The surface that the binder covered on the target, a bacterial HicA family toxin of a type II toxin-antitoxin system, was a hydrophobic patch formed by helices and adjoining loops, with charged and polar side chains around its rim. The binder was a helical minibinder of 90 residues.

Target sequence: MMIPKNLSGPELLKILAPFGYEVVRQKGSHIRIKTNRNGSHSETIPNHKPLREGTLHKILKNIADHFGMKKQDLEKLLFDNK

Starting binder sequence: MSREEFEEEVYRVLKELAANRKNLSDELEARLRGIVMRMVEMGFTLEEAKRFVRRLLRRAKREGNPDLRAVLMFFFMLVPTIYRRRAANQ

Predicted starting complex, target first:
Amino acid sequence: MMIPKNLSGPELLKILAPFGYEVVRQKGSHIRIKTNRNGSHSETIPNHKPLREGTLHKILKNIADHFGMKKQDLEKLLFDNK
Amino acid sequence: MSREEFEEEVYRVLKELAANRKNLSDELEARLRGIVMRMVEMGFTLEEAKRFVRRLLRRAKREGNPDLRAVLMFFFMLVPTIYRRRAANQ
Repeated sequence: MMIPKNLSGPELLKILAPFGYEVVRQKGSHIRIKTNRNGSHSETIPNHKPLREGTLHKILKNIADHFGMKKQDLEKLLFDNK
Repeated sequence: MSREEFEEEVYRVLKELAANRKNLSDELEARLRGIVMRMVEMGFTLEEAKRFVRRLLRRAKREGNPDLRAVLMFFFMLVPTIYRRRAANQ
């Protein structure tokens, strides 16, 4: 399964909940999320649909880097877990 | 204990923990880290550990247990964290 092409920011936030990400602030069209799992890490997710492909890949890379995993493994875990 | 028996034990334990709680906690994280350390002691390679947790994830999905699936997603994330830390300390 490839990354969904029509994924919204709120949908991504819901998918990230198992990793401890919660909303800490929302400013206009951006959502700030934070996890304390494996140390503290924050990201900003645009609150619109669809997320730009480059933005989604960057967010996923940053999250994967935080947890010390390959981006491909994170993508499979989030989107190809049947 | 065999790897098969270990897999069944881990699934049973995590299924019970997931049923009794809805949120991540420091205690759950510590328990999961302990399980990864047991896998290291049993000789699991990183790839074997990843396959182990993926098998549990598929099982939880087939059983329709989203709470356990969330726990297992976090478990999967911890695997590379611990294996990477060990490599850095050696």

In the starting design, binder helix 4 laid Ala70, Met73, Phe76, Met77 and Pro80 across target Pro18, Phe19, Phe67, Met69 and Leu77. At the rim, binder Asp26 and Glu29 formed salt bridges with target Arg37, and binder Lys50 paired with target Asp73.

All structures and effects on binding came from computation, and none was measured. Each variant was made from and compared with the reference, the best design up to that point, beginning with the starting sequence.

Glu29Asn/Phe76Arg was predicted to weaken binding greatly. In the reference, binder Glu29 on helix 2 paired with target Arg37, and binder Phe76 on helix 4 rested against target Met69 and Leu77. The variant could not be placed reliably on the target, so its contacts were unknown. Removing the acid and putting a charge against hydrophobic side chains were both plausible costs.

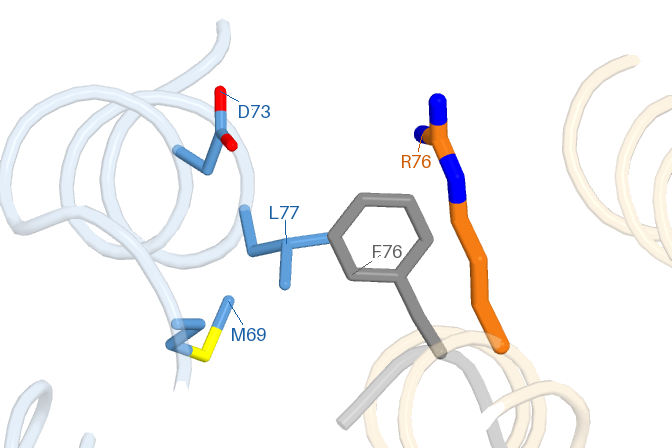
Phe76Arg near target Met69, Asp73 and Leu77, with the old side chain in gray, the new one in orange and target residues in blue. Dashes in these pictures mark polar contacts in a single prediction; only those that persist from model to model count as bonds in the text.

Lys50Ile/Ala70Val/Met77Ser also weakened predicted binding sharply, leaving no dependable model of the complex. Binder Lys50 had paired with target Asp73, Ala70 had touched target Pro18, and Met77 had lain against target Phe19 and Phe67. Isoleucine could not keep the salt bridge, and a serine hydroxyl may have suited the aromatic patch poorly, but the effects could not be separated.

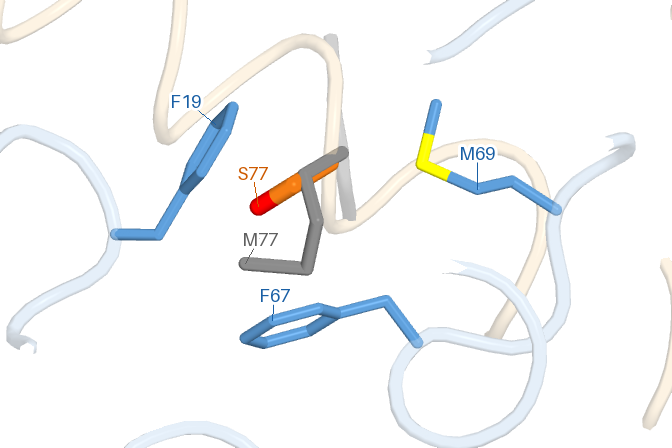
Met77Ser near target Phe19, Phe67 and Met69, with the variant laid onto the reference pose.

Leu24Phe/Lys50Ala/Met77Ala left predicted binding about the same, and the reference was kept. In a binder loop, Leu24 had touched target Arg37, whereas Phe24 lay against target Pro18. Ala50 gave up the salt bridge to target Asp73, while Ala77 still met target Phe19 and Phe67. Binder Glu29 gained a hydrogen bond to the backbone of target Asn38. Neither the lysine nor the full length of the methionine seemed essential, although the new contacts may have offset their loss.

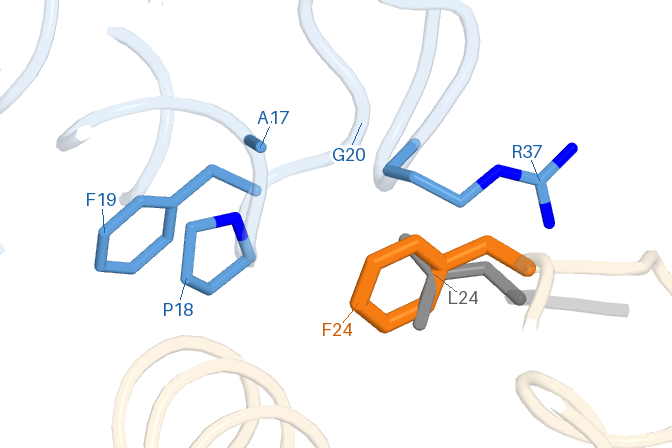
Leu24Phe with target Pro18, Arg37 and neighbouring residues.

A large loss of binding was predicted for Leu57Tyr/Thr81Trp. Binder Leu57 on helix 3 had only grazed target Leu77 and Asn81. Binder Thr81 on helix 4 had fitted against target Asn38 and made a hydrogen bond to the backbone of target Phe67. No convincing bound arrangement emerged. Either larger ring could have crowded the interface, and tryptophan also lacked the threonine hydroxyl.

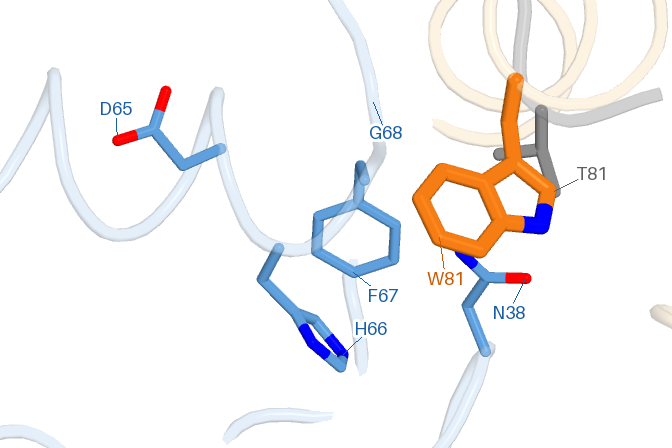
Thr81Trp with target Asn38 and the stretch from Asp65 to Gly68.

The double charge reversal Lys50Asp/Arg69Glu was predicted to weaken binding severely, and the binder's placement became uncertain. Binder Lys50 had paired with target Asp73, and Arg69 had touched target Asn81 and hydrogen-bonded to its backbone. Since alanine had been tolerated at position 50, repulsion between the aspartates seemed a likelier cost than the missing salt bridge alone. Glu69 may have contributed as well.

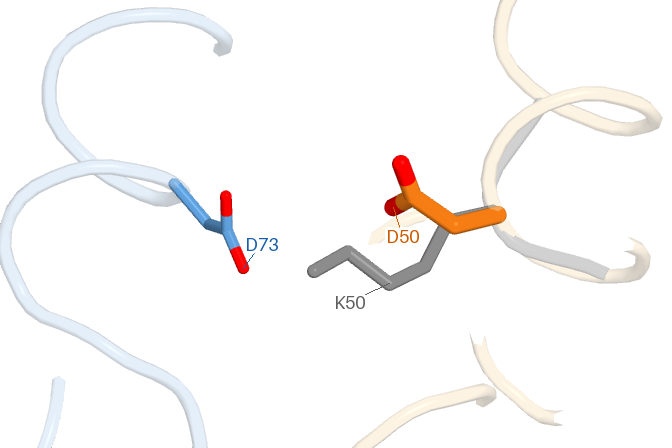
Lys50Asp beside target Asp73, with the variant superimposed on the reference pose.

Ala70Phe/Arg84Lys was predicted to strengthen binding and became the reference. Where binder Ala70 had reached only target Pro18, the phenyl ring covered both Ala17 and Pro18. Farther along helix 4, Lys84 kept the arginine's contact with target Gly68 and added a hydrogen bond to its backbone. Binder Thr81 exchanged its hydrogen bond to target Phe67 for packing, and binder Pro80 lost contact with target Gly68. Broader nonpolar coverage, the new hydrogen bond or both could have supplied the gain.

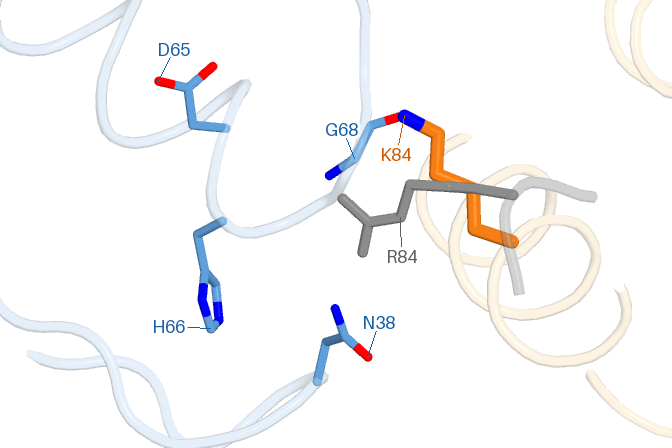
Arg84Lys with target Asn38, Asp65, His66 and Gly68.

With Ser25Thr/Met73Lys, computed binding was far weaker than in the new reference. Binder Ser25, in a loop, had only brushed target Arg37, whereas Met73 had sat among target Pro18, Leu77 and Leu78. The variant gave no trustworthy complex. Bringing a charge into those hydrophobic surroundings looked more costly than adding a methyl group at the periphery, though neither mutation was tested alone.

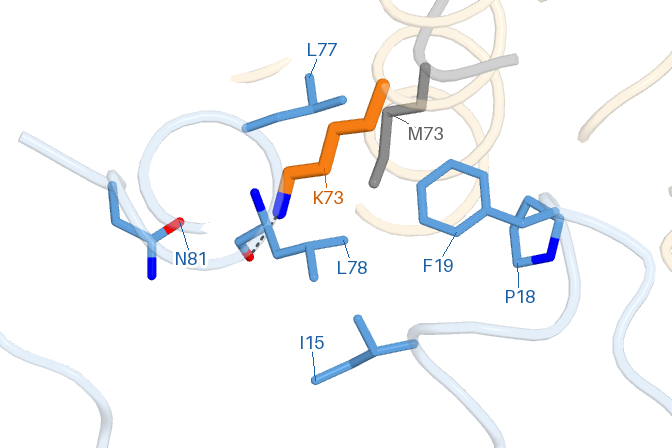
Met73Lys among target Ile15, Pro18, Phe19, Leu77, Leu78 and Asn81.

Phe70Glu/Met73Lys was predicted to weaken binding and was set aside. Binder Glu70 still touched target Pro18 but lost the ring's contact with Ala17. Lys73 kept target Pro18 and Leu77, presumably through its methylene groups, but no longer reached Leu78. Binder Lys61 gained a hydrogen bond to the backbone of target Lys82, which apparently did not make up for the thinner hydrophobic coverage.

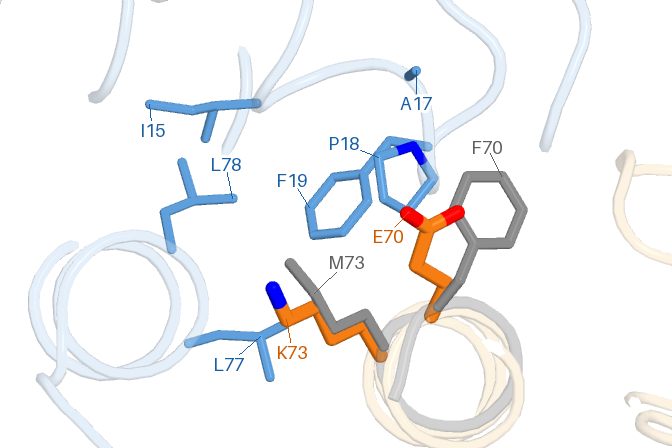
Phe70Glu and Met73Lys with target residues including Ala17, Pro18, Leu77 and Leu78.

Ser25Gly/Lys50Asp/Thr81Ala greatly weakened modelled binding, and no reliable orientation was found. In the reference, binder Ser25 skimmed target Arg37, Thr81 lay against target Asn38 and Phe67, and Lys50 paired with target Asp73 while sitting near target Lys70. An acid at position 50 might have suited that lysine, but would again have faced Asp73. A more flexible loop and reduced packing at position 81 were other possible costs.

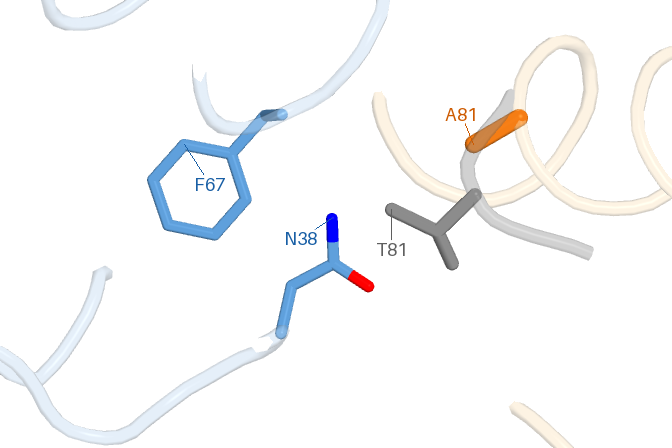
Thr81Ala beside target Asn38 and Phe67.

Ser25Thr/Met37Tyr/Arg54Phe was predicted to strengthen binding greatly, and all three mutations were carried forward. On binder helix 3, Arg54 had formed a salt bridge with target Asp73, whereas Phe54 lay against target Lys76 and Leu77, where the lysine's aliphatic stem and the leucine offered a nonpolar surface. Binder Lys50 added packing against target Asp73, while Lys61 lost its hydrogen bond to the backbone of target Asn81. Position 25 remained marginal to target Arg37, and position 37 on binder helix 2 had no lasting target contact before or after. The contacts thus pointed toward Phe54, although the variant did not isolate it.

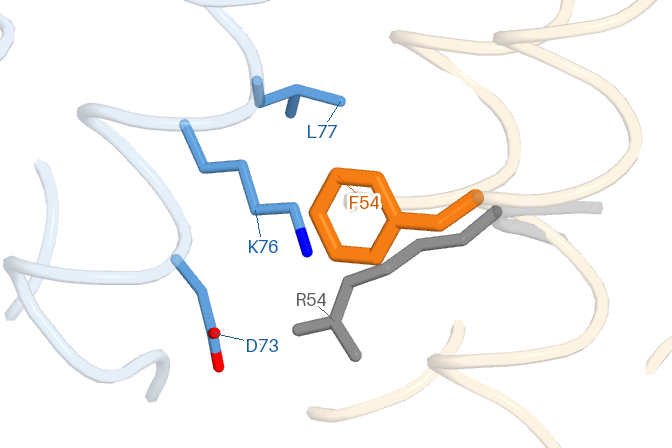
Arg54Phe with target Asp73, Lys76 and Leu77.

For Glu29Gln/Phe54Ile, the prediction was much weaker binding, without a well-defined complex. Binder Glu29 had paired with target Arg37, and glutamine preserved its size but not its charge. Isoleucine kept position 54 hydrophobic, but its shorter, branched side chain may not have spanned target Lys76 and Leu77 as the ring had. Either change could have accounted for the loss.

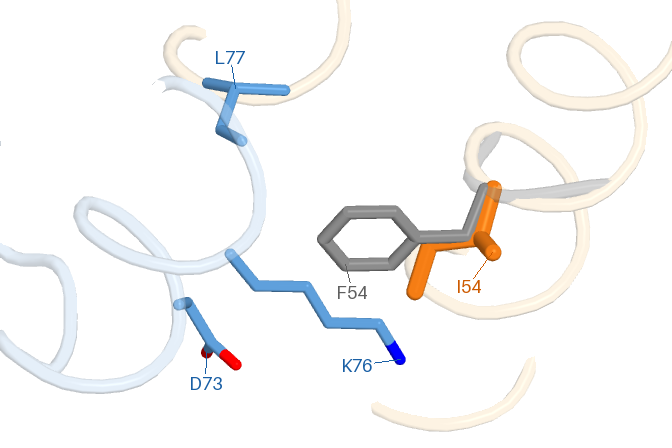
Phe54Ile near target Asp73, Lys76 and Leu77, with the variant laid onto the reference pose.

Met73Lys/Pro80Trp strengthened predicted binding, and the pair entered the reference. Binder Pro80 had touched only target Met69, whereas Trp80 spread over target Gly68, Met69, Lys70 and Asp73. Replacing a proline may also have favored helix 4. Lys73 held on to target Pro18 and Leu77 but lost Phe19 and Leu78. Binder Lys61 regained its hydrogen bond to target Asn81, and Lys50 no longer sat near the like charge of target Lys70, keeping only its salt bridge with Asp73. Given the earlier losses in variants containing Lys73, the tryptophan probably outweighed a cost from the lysine.

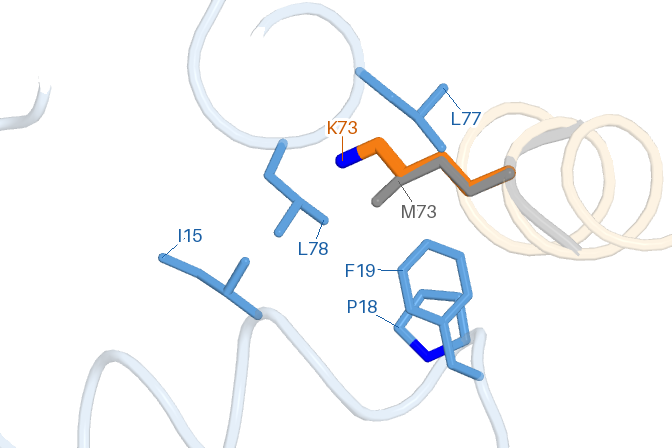
Met73Lys with target Ile15, Pro18, Phe19, Leu77 and Leu78.

Lys50Tyr/Lys73Trp was predicted to weaken binding by a wide margin, and the binder adopted a different pose. Binder Lys50 had paired with target Asp73, but Tyr50 lay against target Arg37 and hydrogen-bonded to it. Position 73 moved from target Pro18 and Leu77 to Phe19, Phe67, Met69 and Leu77. The indole may have been too bulky for the original arrangement, and its new hydrophobic contacts did not translate into a better interface overall.

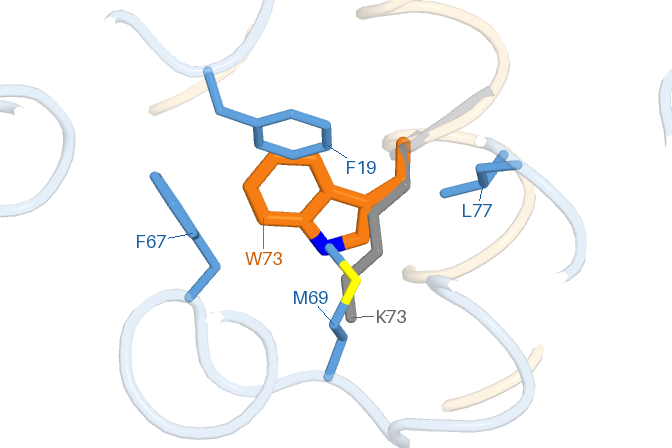
Lys73Trp with target Phe19, Phe67, Met69 and Leu77, with the old binder laid onto the new pose.

Predicted binding fell steeply with Leu24Met/Phe76Ile/Thr81Asp, for which no credible placement was obtained. Binder Leu24 had contacted target Pro18, Phe76 had covered target Met69, Asp73 and Leu77, and Thr81 had met target Asn38. Isoleucine may have underfilled the space left by the ring, and aspartate may have been costly to strip of water at position 81. The share of each mutation remained unknown.

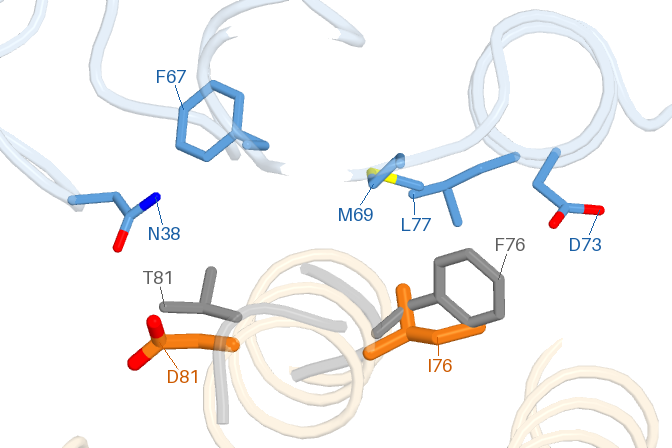
Phe76Ile and Thr81Asp with target Asn38, Phe67, Met69, Asp73 and Leu77.

Thr25Ile/Phe74Val/Met77Leu was likewise predicted to weaken binding greatly. Binder Ile25 pressed against target Arg37, which the threonine had hardly reached. Val74 kept the phenylalanine's contact with target Arg37 and added Pro18, while Leu77 met target Phe19 and Phe67 as methionine had. However, binder Asp26 lost its salt bridge to Arg37, and Leu24 came away from Pro18. Disturbance around the arginine was a possible cause, but the contacts did not fully explain so large a drop.

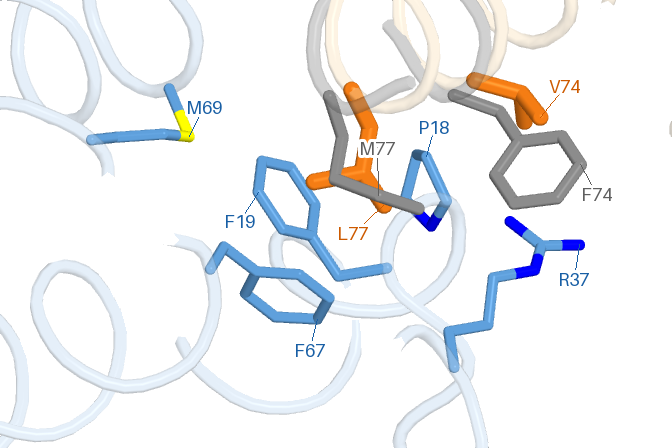
Phe74Val and Met77Leu with target Pro18, Phe19, Arg37, Phe67 and Met69.

Arg33Lys/Arg58Ser made no appreciable difference to predicted binding and was not adopted. Neither binder position, on helices 2 and 3 respectively, engaged the target consistently before or after. A hydrogen bond to the backbone of target Lys82 passed from binder Lys61 to Arg69, leaving the interface much as it had been.

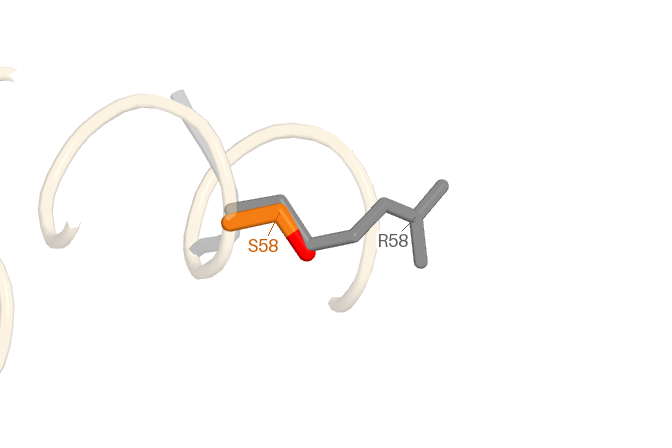
Arg58Ser on the binder, with no target residue close enough to be drawn.

The best design overall was the reference established by Met73Lys/Pro80Trp. It carried Ser25Thr/Met37Tyr/Arg54Phe/Ala70Phe/Met73Lys/Pro80Trp/Arg84Lys, had a confidently modelled interface, and was predicted to bind far more strongly than the starting design.

Final binder sequence: MSREEFEEEVYRVLKELAANRKNLTDELEARLRGIVYRMVEMGFTLEEAKRFVFRLLRRAKREGNPDLRFVLKFFFMLVWTIYKRRAANQ

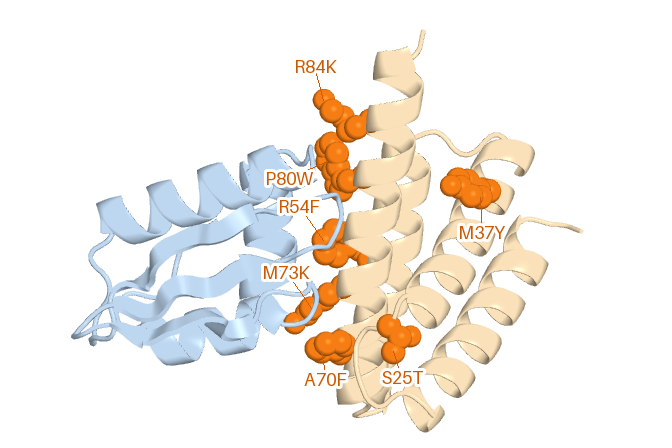
The whole final complex, with the target in pale blue, the binder in pale orange and side chains that differ from the start as orange spheres.

Taken together, the predictions favored aromatic side chains that extended the binder's coverage of the hydrophobic patch. Every gain included one, always alongside other mutations: Phe70 on target Ala17 and Pro18, Phe54 on target Lys76 and Leu77, and Trp80 across target Gly68 to Lys70 and Asp73. At the centre, they favored keeping binder Phe76 against target Met69 and Leu77, and Met77 against target Phe19 and Phe67, with alanine tolerated there in one combination. Binder position 73 seemed to suit a long, flexible side chain, although lysine appeared in a gain only together with Trp80.

At the rim, the predictions favored acids at binder positions 26 and 29 for target Arg37, with Phe74 alongside, threonine at 81 against target Asn38, and lysine at 84 by target Gly68. Lysine at 50 complemented target Asp73 but appeared replaceable by alanine. The changes to avoid, each inferred from combined mutations, were an acid at binder position 50, loss of the charge at 29, removal of the rings at 54, 70, 74 or 76, tryptophan at 73, serine or leucine at 77, and tryptophan, alanine or aspartate at 81.